# Designing a minibinder along a strand of TnpB

A tyrosine on a β-strand marks this site on the target, the bacterial IS66 family insertion sequence element accessory protein TnpB. The starting design, a 92-residue minibinder, pairs its first strand with that strand and rests its second helix against the tyrosine.

Target sequence: MIGLPAATRIYLAREPVDMRKGPDGLVAQVRASFTEDVFSGHVFVFLSRRLDRTKLLWWDRGGFVVLYKRLEAGRFRRPRVEADGQVVLSVAELHSLLEGIDLTHAPRAKLWSPRVA

Starting binder sequence: MSELEREATAIYRQEGDFSRAEIYRSGLSERSLRAFARRARAIIEALGDPDAEVEEAEIRRDGRIVAYVLRVRSRSMAVFDALFELLERASR

A model of the two together, with the target as the first chain:
């Protein structure tokens, strides 16, 4: 799973986001939707209106990271919000939301050698 | 029977003056993967900067393309915006 510092919090946006937004659009959306600092290293999670796509945004050592996933079948389950407070996910809830995402695709330089098997 | 699971994922990372993205598509027909690759290539050609670097790979099983990987390094934010839009729309 994502290697997160111990103090990392995971915030879920209350409103759907247009998944066509690029990285700069997502940064703007965090500033519009959350009181937390977009540079904090906390993870900000967005869902599509159809609940079949997600984007995550976080600041990592001098740059933003965006992770995108689309479900091939089914839909994400939106956590219940019991008050007007922020929706904060546990690591277990994030893992459940993102089941099947393999982040080793992104960091492994050799994983995607152009060689044909 | 084990084909790769259908997957549409991307990870984007800012790295100083440029950015990188790795885009992965799997679990589609070879025709659909080739169509995705053509559209992605057209985006990079149309919106890319002269310094853009592109790496493409096909993952094959039993002689068939089962996944496509695209890695792009570019200063052009428009490229990444368009590639994410392409991935979001995905061929039907």
């Amino acid at each position: 799973m994502i290697g997160l510092p111990a103090a990392t919090r995971i915030y879920l946006a209350r409103e759907p986001v247009d998944m066509r937004k690029g990285p700069d659009g997502l940064v703007a959306q965090v500033r519009a939707s959350f009181t937390e600092d977009v540079f904090s290293g906390h993870v900000f999670v967005f869902l599509s209106r159809r609940l079949d796509r997600t984007k995550l945004l976080w600041w990592d050592r001098g740059g933003f990271v965006v992770l995108y996933k689309r479900l091939e079948a089914g839909r994400f389950r939106r956590p219940r919000v019991e008050a007007d407070g922020q929706v904060v996910l546990s690591v277990a809830e994030l893992h459940s939301l993102l089941e099947g995402i393999d982040l080793t695709h992104a960091p492994r330089a050799k994983l995607w050698s152009p060689r044909v098997a | 029977m084990s084909e790769l699971e259908r997957e549409a994922t991307a990870i984007y990372r800012q790295e100083g003056d440029f950015s990188r993205a790795e885009i992965y598509r799997s679990g589609l027909s070879e025709r659909s993967l080739r169509a995705f690759a053509r559209r992605a290539r057209a985006i990079i050609e149309a919106l890319g900067d002269p310094d853009a670097e592109v790496e493409e790979a096909e993952i094959r099983r039993d002689g068939r393309i089962v996944a496509y990987v695209l890695r792009v390094r570019s200063r052009s934010m428009a490229v990444f915006d368009a590639l994410f839009e392409l991935l979001e729309r995905a061929s039907r």

All structures and effects described here are computed, and none has been confirmed by experiment. Each step edits the reference, meaning the best binder so far, and edits carry forward only when they produce a new reference.

## The paired strand and the area around target P23

Step 1 is Y12I+R25V+R71I. Binder Y12 lies against target P23 and V66 and pairs with the V66 backbone. Binder R25 sits near the like-charged target R70, while binder R71 has no lasting contact. Predicted recognition of the target is far poorer than in the reference, and the variant cannot be placed with confidence. Losing the aromatic ring may contribute, but the edits are not separated.

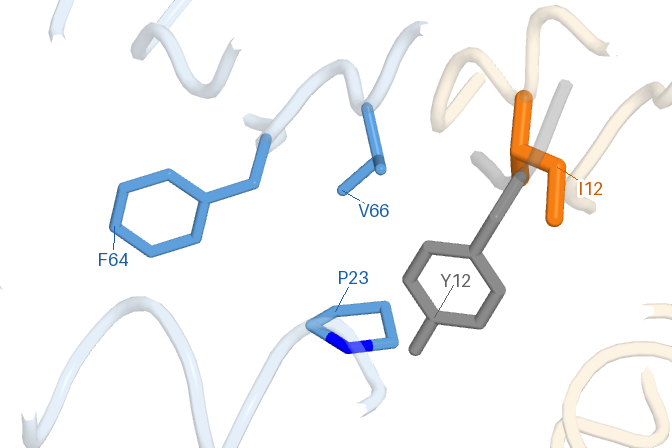
Binder edit Y12I beside target P23, F64 and V66, with the old side chain gray, the new one orange and target residues blue. Each close-up shows one of several predicted models, with close polar atoms joined by dashes; the text counts only contacts that most of the models share.

Step 2, M77Q, changes a methionine in the second helix that only grazes target P23. Predicted recognition is better, and this variant becomes the reference. The binder shifts, yet its glutamine touches P23 just as lightly, so the contacts do not explain the gain.

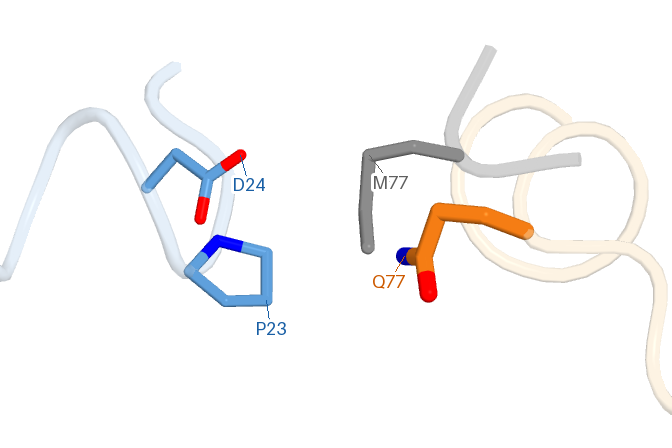
Binder edit M77Q near target P23 and D24.

Step 3, R13Q, replaces a first-strand arginine that forms a salt bridge with target D60 and leans on target V65. Given this edit, the binder is expected to bind worse. In a shifted pose, glutamine keeps the V65 contact and hydrogen-bonds to D60. A neutral amide is probably a weaker partner for that carboxylate than a positive charge is.

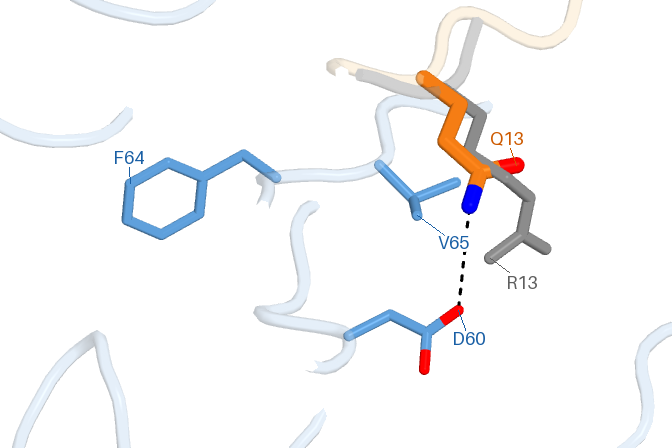
Binder edit R13Q with target D60, F64 and V65.

Step 4 is Q14N. Binder Q14 fits against target G63 and F64 and hydrogen-bonds to the F64 backbone through both its main chain and its side chain. With asparagine in place, modelled binding is much looser. The binder moves and its F84 meets target V66, but position 14 keeps only the main-chain bond. The amide, now a methylene closer to the backbone, seems badly placed to reach its partner.

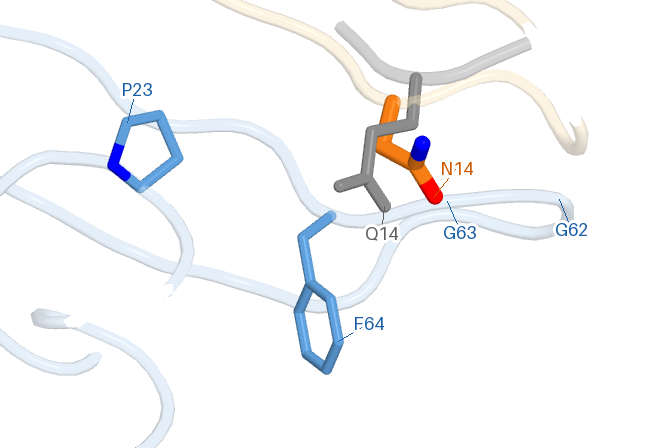
Binder edit Q14N with target G62, G63 and F64.

Step 5 puts serine in place of the same glutamine beside target G63 and F64. For Q14S, predicted binding deteriorates versus the reference, though less than for Q14N. The pose shifts and the packing is lost, but serine keeps both kinds of hydrogen bond to F64. The comparison suggests that glutamine's side-chain bond and its packing each contribute.

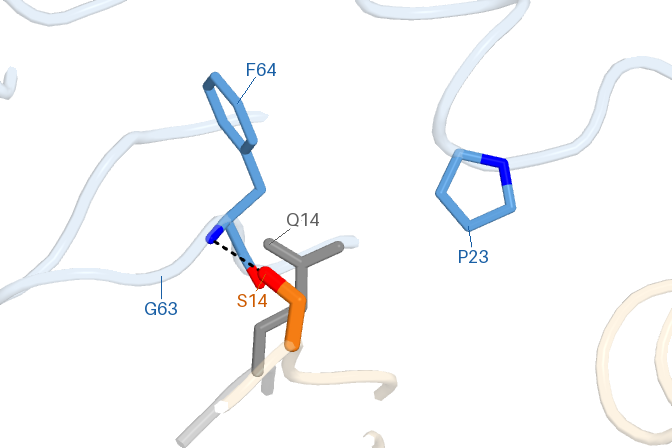
Binder edit Q14S with target P23, G63 and F64.

## Strand and helix around target Y68

Step 6 is Y12V+Q14S+E88A. Binder Y12 and Q14 cover target P23, G63, F64 and V66. Binder E88, on the second helix, rests on target M19 and Y68, forms a salt bridge with R53, and hydrogen-bonds to Y68 and, through its backbone, to R70. Computed recognition is far poorer than in the reference, and no reliable pose emerges. Trimming side chains on both strand and helix probably removes too much support.

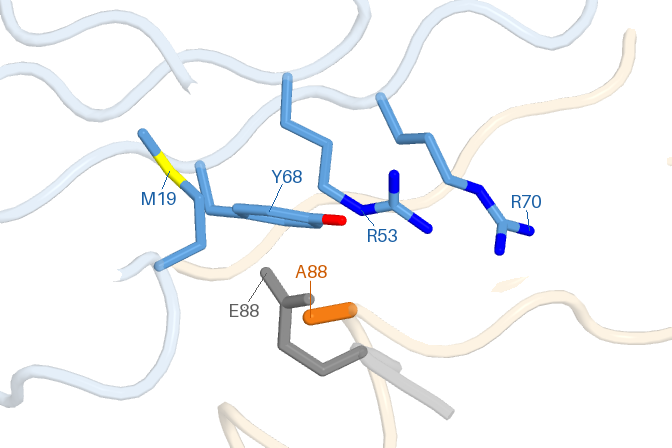
Binder edit E88A among target M19, R53, Y68 and R70.

Step 7 is E7D+L87R. Binder E7 brushes target K69, R70 and E72, while binder L87 sits on the ring of target Y68. Predicted recognition is poorer. The new arginine still touches Y68 and hydrogen-bonds to it, but brings positive charge close to target R70. The binder shifts, gaining contacts at its N-terminus while its A8 loses backbone pairing with R70. Repulsion is a plausible cause, although E7D may share the blame.

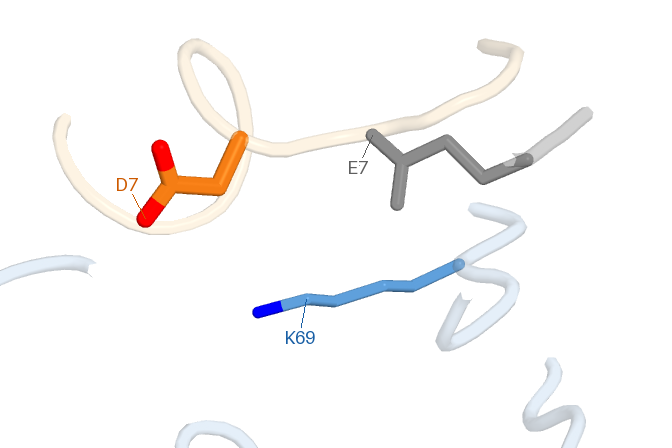
Binder edit E7D near target K69, with the old binder laid onto the new pose.

Step 8, Y12I+E88A, changes the tyrosine over target P23 and V66 and the glutamate among target M19, R53 and Y68. With these edits, the binder is predicted to bind worse. Isoleucine keeps only the backbone pairing with V66, and alanine offers only a backbone hydrogen bond to R53. Lost side-chain contact at either position could explain the decline. It is milder than in step 1, so Y12I alone probably does not account for that result.

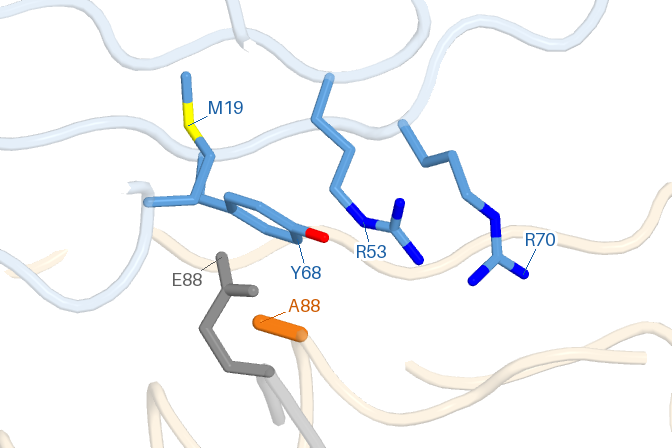
Binder edit E88A with target M19, R53, Y68 and R70.

## The flank facing the target's C-terminal region

Step 9, E58P, alters a third-strand glutamate with no persistent target contact. Once proline is in place, the binder is expected to bind about as before, so the reference stays. The pose moves, but proline also stays clear of the target. This position apparently tolerates even a residue that often disrupts strands.

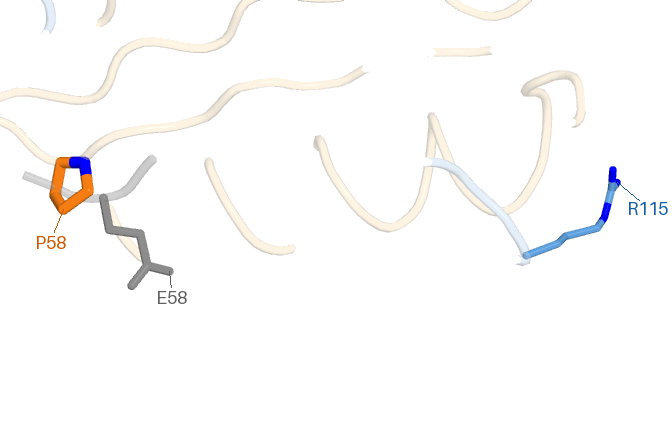
Binder edit E58P with target R115.

Step 10 is R6Q+E56Q. Binder R6, in the N-terminal loop, lies against target E72, and binder E56 skims target S113 and R115. Predicted binding holds steady, and the edits are not kept. Binder Q6 now touches target K69, Q56 has no stable partner, and binder E7 engages target R70 through backbone pairing and a salt bridge. Gains and losses in the shifted pose may cancel.

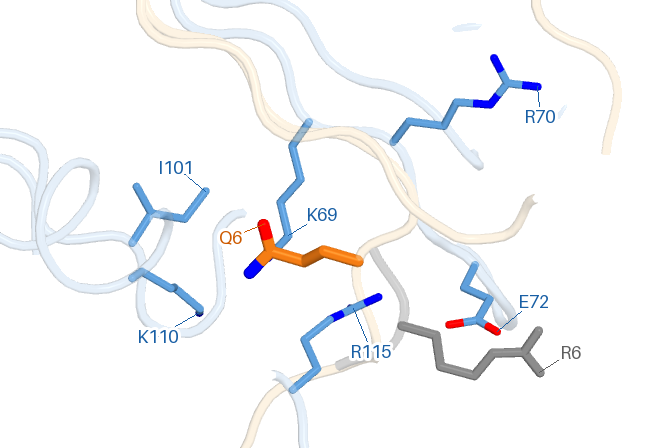
Binder edit R6Q with target K69, R70 and E72.

Step 11 is T9I+A57E. Binder T9, in the first strand, contacts target K69, and binder A57, in the third, contacts target W112. Predicted recognition improves, making this variant the new reference. As the binder resettles, its I9 reaches target I101 and L111, while E57 makes no regular contact. Binder A10 gains packing against target Y68, and binder I11 trades target V65 for L67. A better hydrophobic match at position 9 is the likely reason, though neither edit is tested alone.

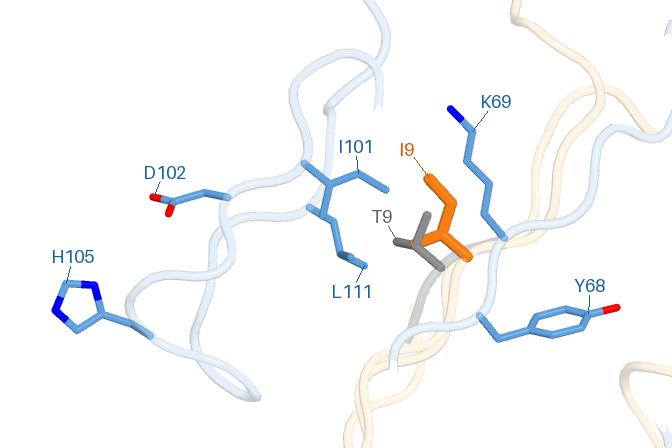
Binder edit T9I with target K69, I101 and L111.

## The surface around target R53 and R70

Step 12, D81E+L87D, falls in the second helix. Binder D81 lightly touches target G22 and P23, while L87 covers target Y68 and hydrogen-bonds through its backbone to target R70. Computed recognition is far poorer, with no dependable placement of the binder. Aspartate is short and costly to bury, so it probably cannot replace leucine against the ring. Both charged replacements of L87 accompany losses, though each comes with another edit.

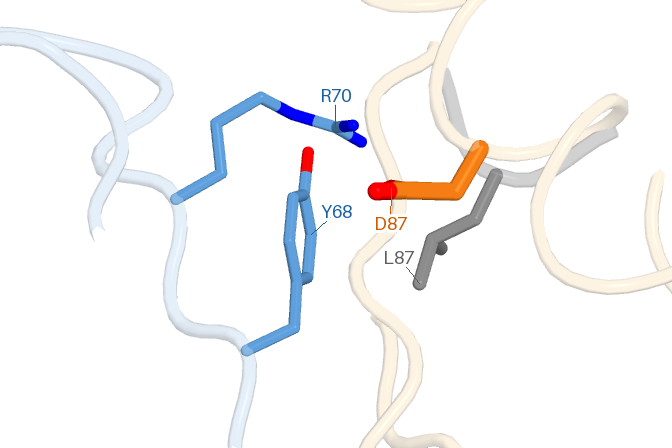
Binder edit L87D by target Y68 and R70, with the variant laid onto the earlier design's pose.

Step 13, R25L, removes a second-strand arginine that forms a salt bridge with target E72 but lies close to target R70. Given this edit, the binder is predicted to bind much the same, and the reference is unchanged. Leucine finds no steady partner, binder R6 leaves E72, and binder R92 hydrogen-bonds to the E72 backbone. Removing an attraction and a repulsion together may leave little net effect.

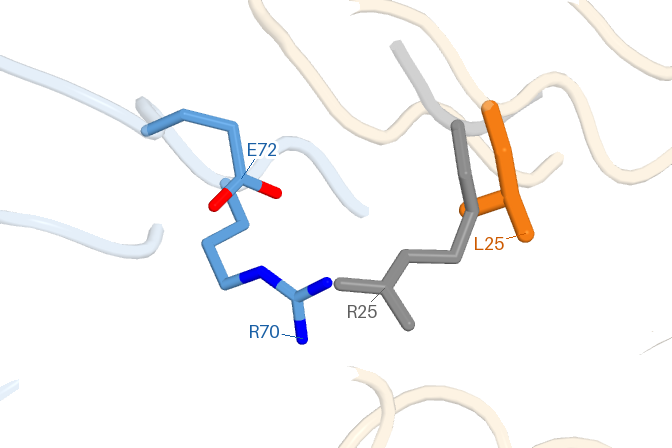
Binder edit R25L with target R70 and E72.

Step 14 is R25L+R71D+E88L. Binder R25 lies by target R70 and E72, and binder R71 has no settled contact. Binder E88 touches target M19, forms a salt bridge with R53 and hydrogen-bonds to Y68. With these edits in place, modelled binding is tighter, and the variant becomes the reference.

In the shifted pose, binder L88 nestles among target M19, R20, R53 and Y68, and binder S91 gains a hydrogen bond to Y68. Binder L25 and D71 make no lasting target contact. Leucine plausibly suits a surface built from methionine, an aromatic ring and the aliphatic stems of arginines, making the salt bridge dispensable. R25L alone has little effect, but a contribution from R71D cannot be excluded.

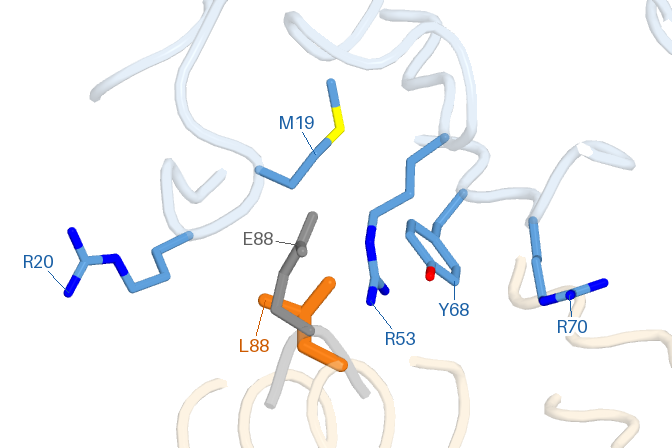
Binder edit E88L among target M19, R20, R53 and Y68.

## The binder's N-terminal loop and first strand

Step 15 is S2D+Y12W+Q77P. Binder S2 just reaches target A117, Y12 lies on target P23 and V66, and Q77 has no consistent contact. Predicted binding stays level with the reference, and the edits are dropped. Tryptophan preserves the tyrosine's contacts and adds target F64. Binder D2 meets target V116, P77 remains unengaged, and binder R92 approaches the like-charged target R53. Position 12 appears to accept another large aromatic residue.

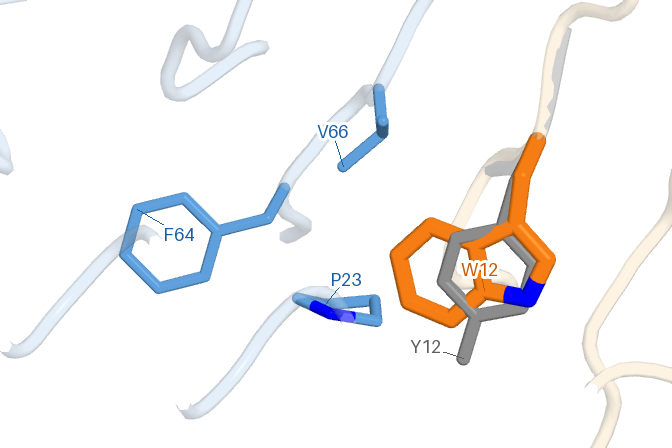
Binder edit Y12W with target P23, F64 and V66.

Step 16, L4M, changes a loop leucine resting on target P114. Predicted recognition is about equal to that of the reference, so leucine stays. Methionine does not hold the contact, which suggests that it contributes little.

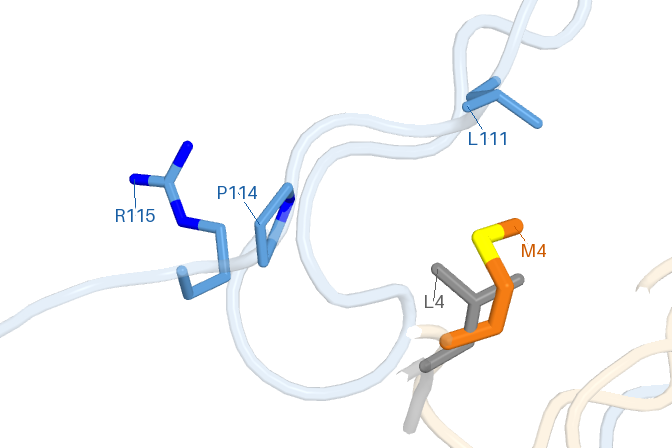
Binder edit L4M with target L111, P114 and R115.

## The whole interface

The best design is the variant from step 14, which carries T9I+R25L+A57E+R71D+M77Q+E88L. It is predicted to bind far better than the starting design, and its interface is modelled with confidence.

Final binder sequence: MSELEREAIAIYRQEGDFSRAEIYLSGLSERSLRAFARRARAIIEALGDPDAEVEEEEIRRDGRIVAYVLDVRSRSQAVFDALFELLLRASR

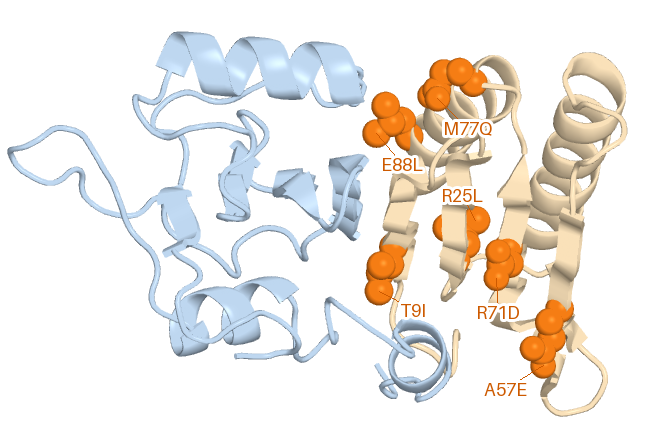
The final complex, with the target pale blue, the binder pale orange and side chains that differ from the start shown as orange spheres.

The predictions favor a binder strand whose positions 8, 10, 12 and 14 pair with the backbones of target R70, Y68, V66 and F64. Along it, they prefer a large aromatic at 12 over target P23 and V66, arginine at 13 for target D60, and glutamine at 14 to reach the target F64 backbone. Isoleucine at 9, facing target I101, also appears useful.

On the second helix, they favor leucines at 87 and 88 around target Y68, with serine at 91 supplying hydrogen bonds. The preferences at 9, 12, 87 and 88 rest on combined edits and are less certain than those at 13 and 14. Glutamine is favored over methionine at 77 for no evident reason, while positions 4, 6, 56 and 58 tolerate the replacements tried.

The predictions argue against shortening the side chains at 12 and 14, neutralizing 13, placing a charge at 87, or cutting 88 back to alanine.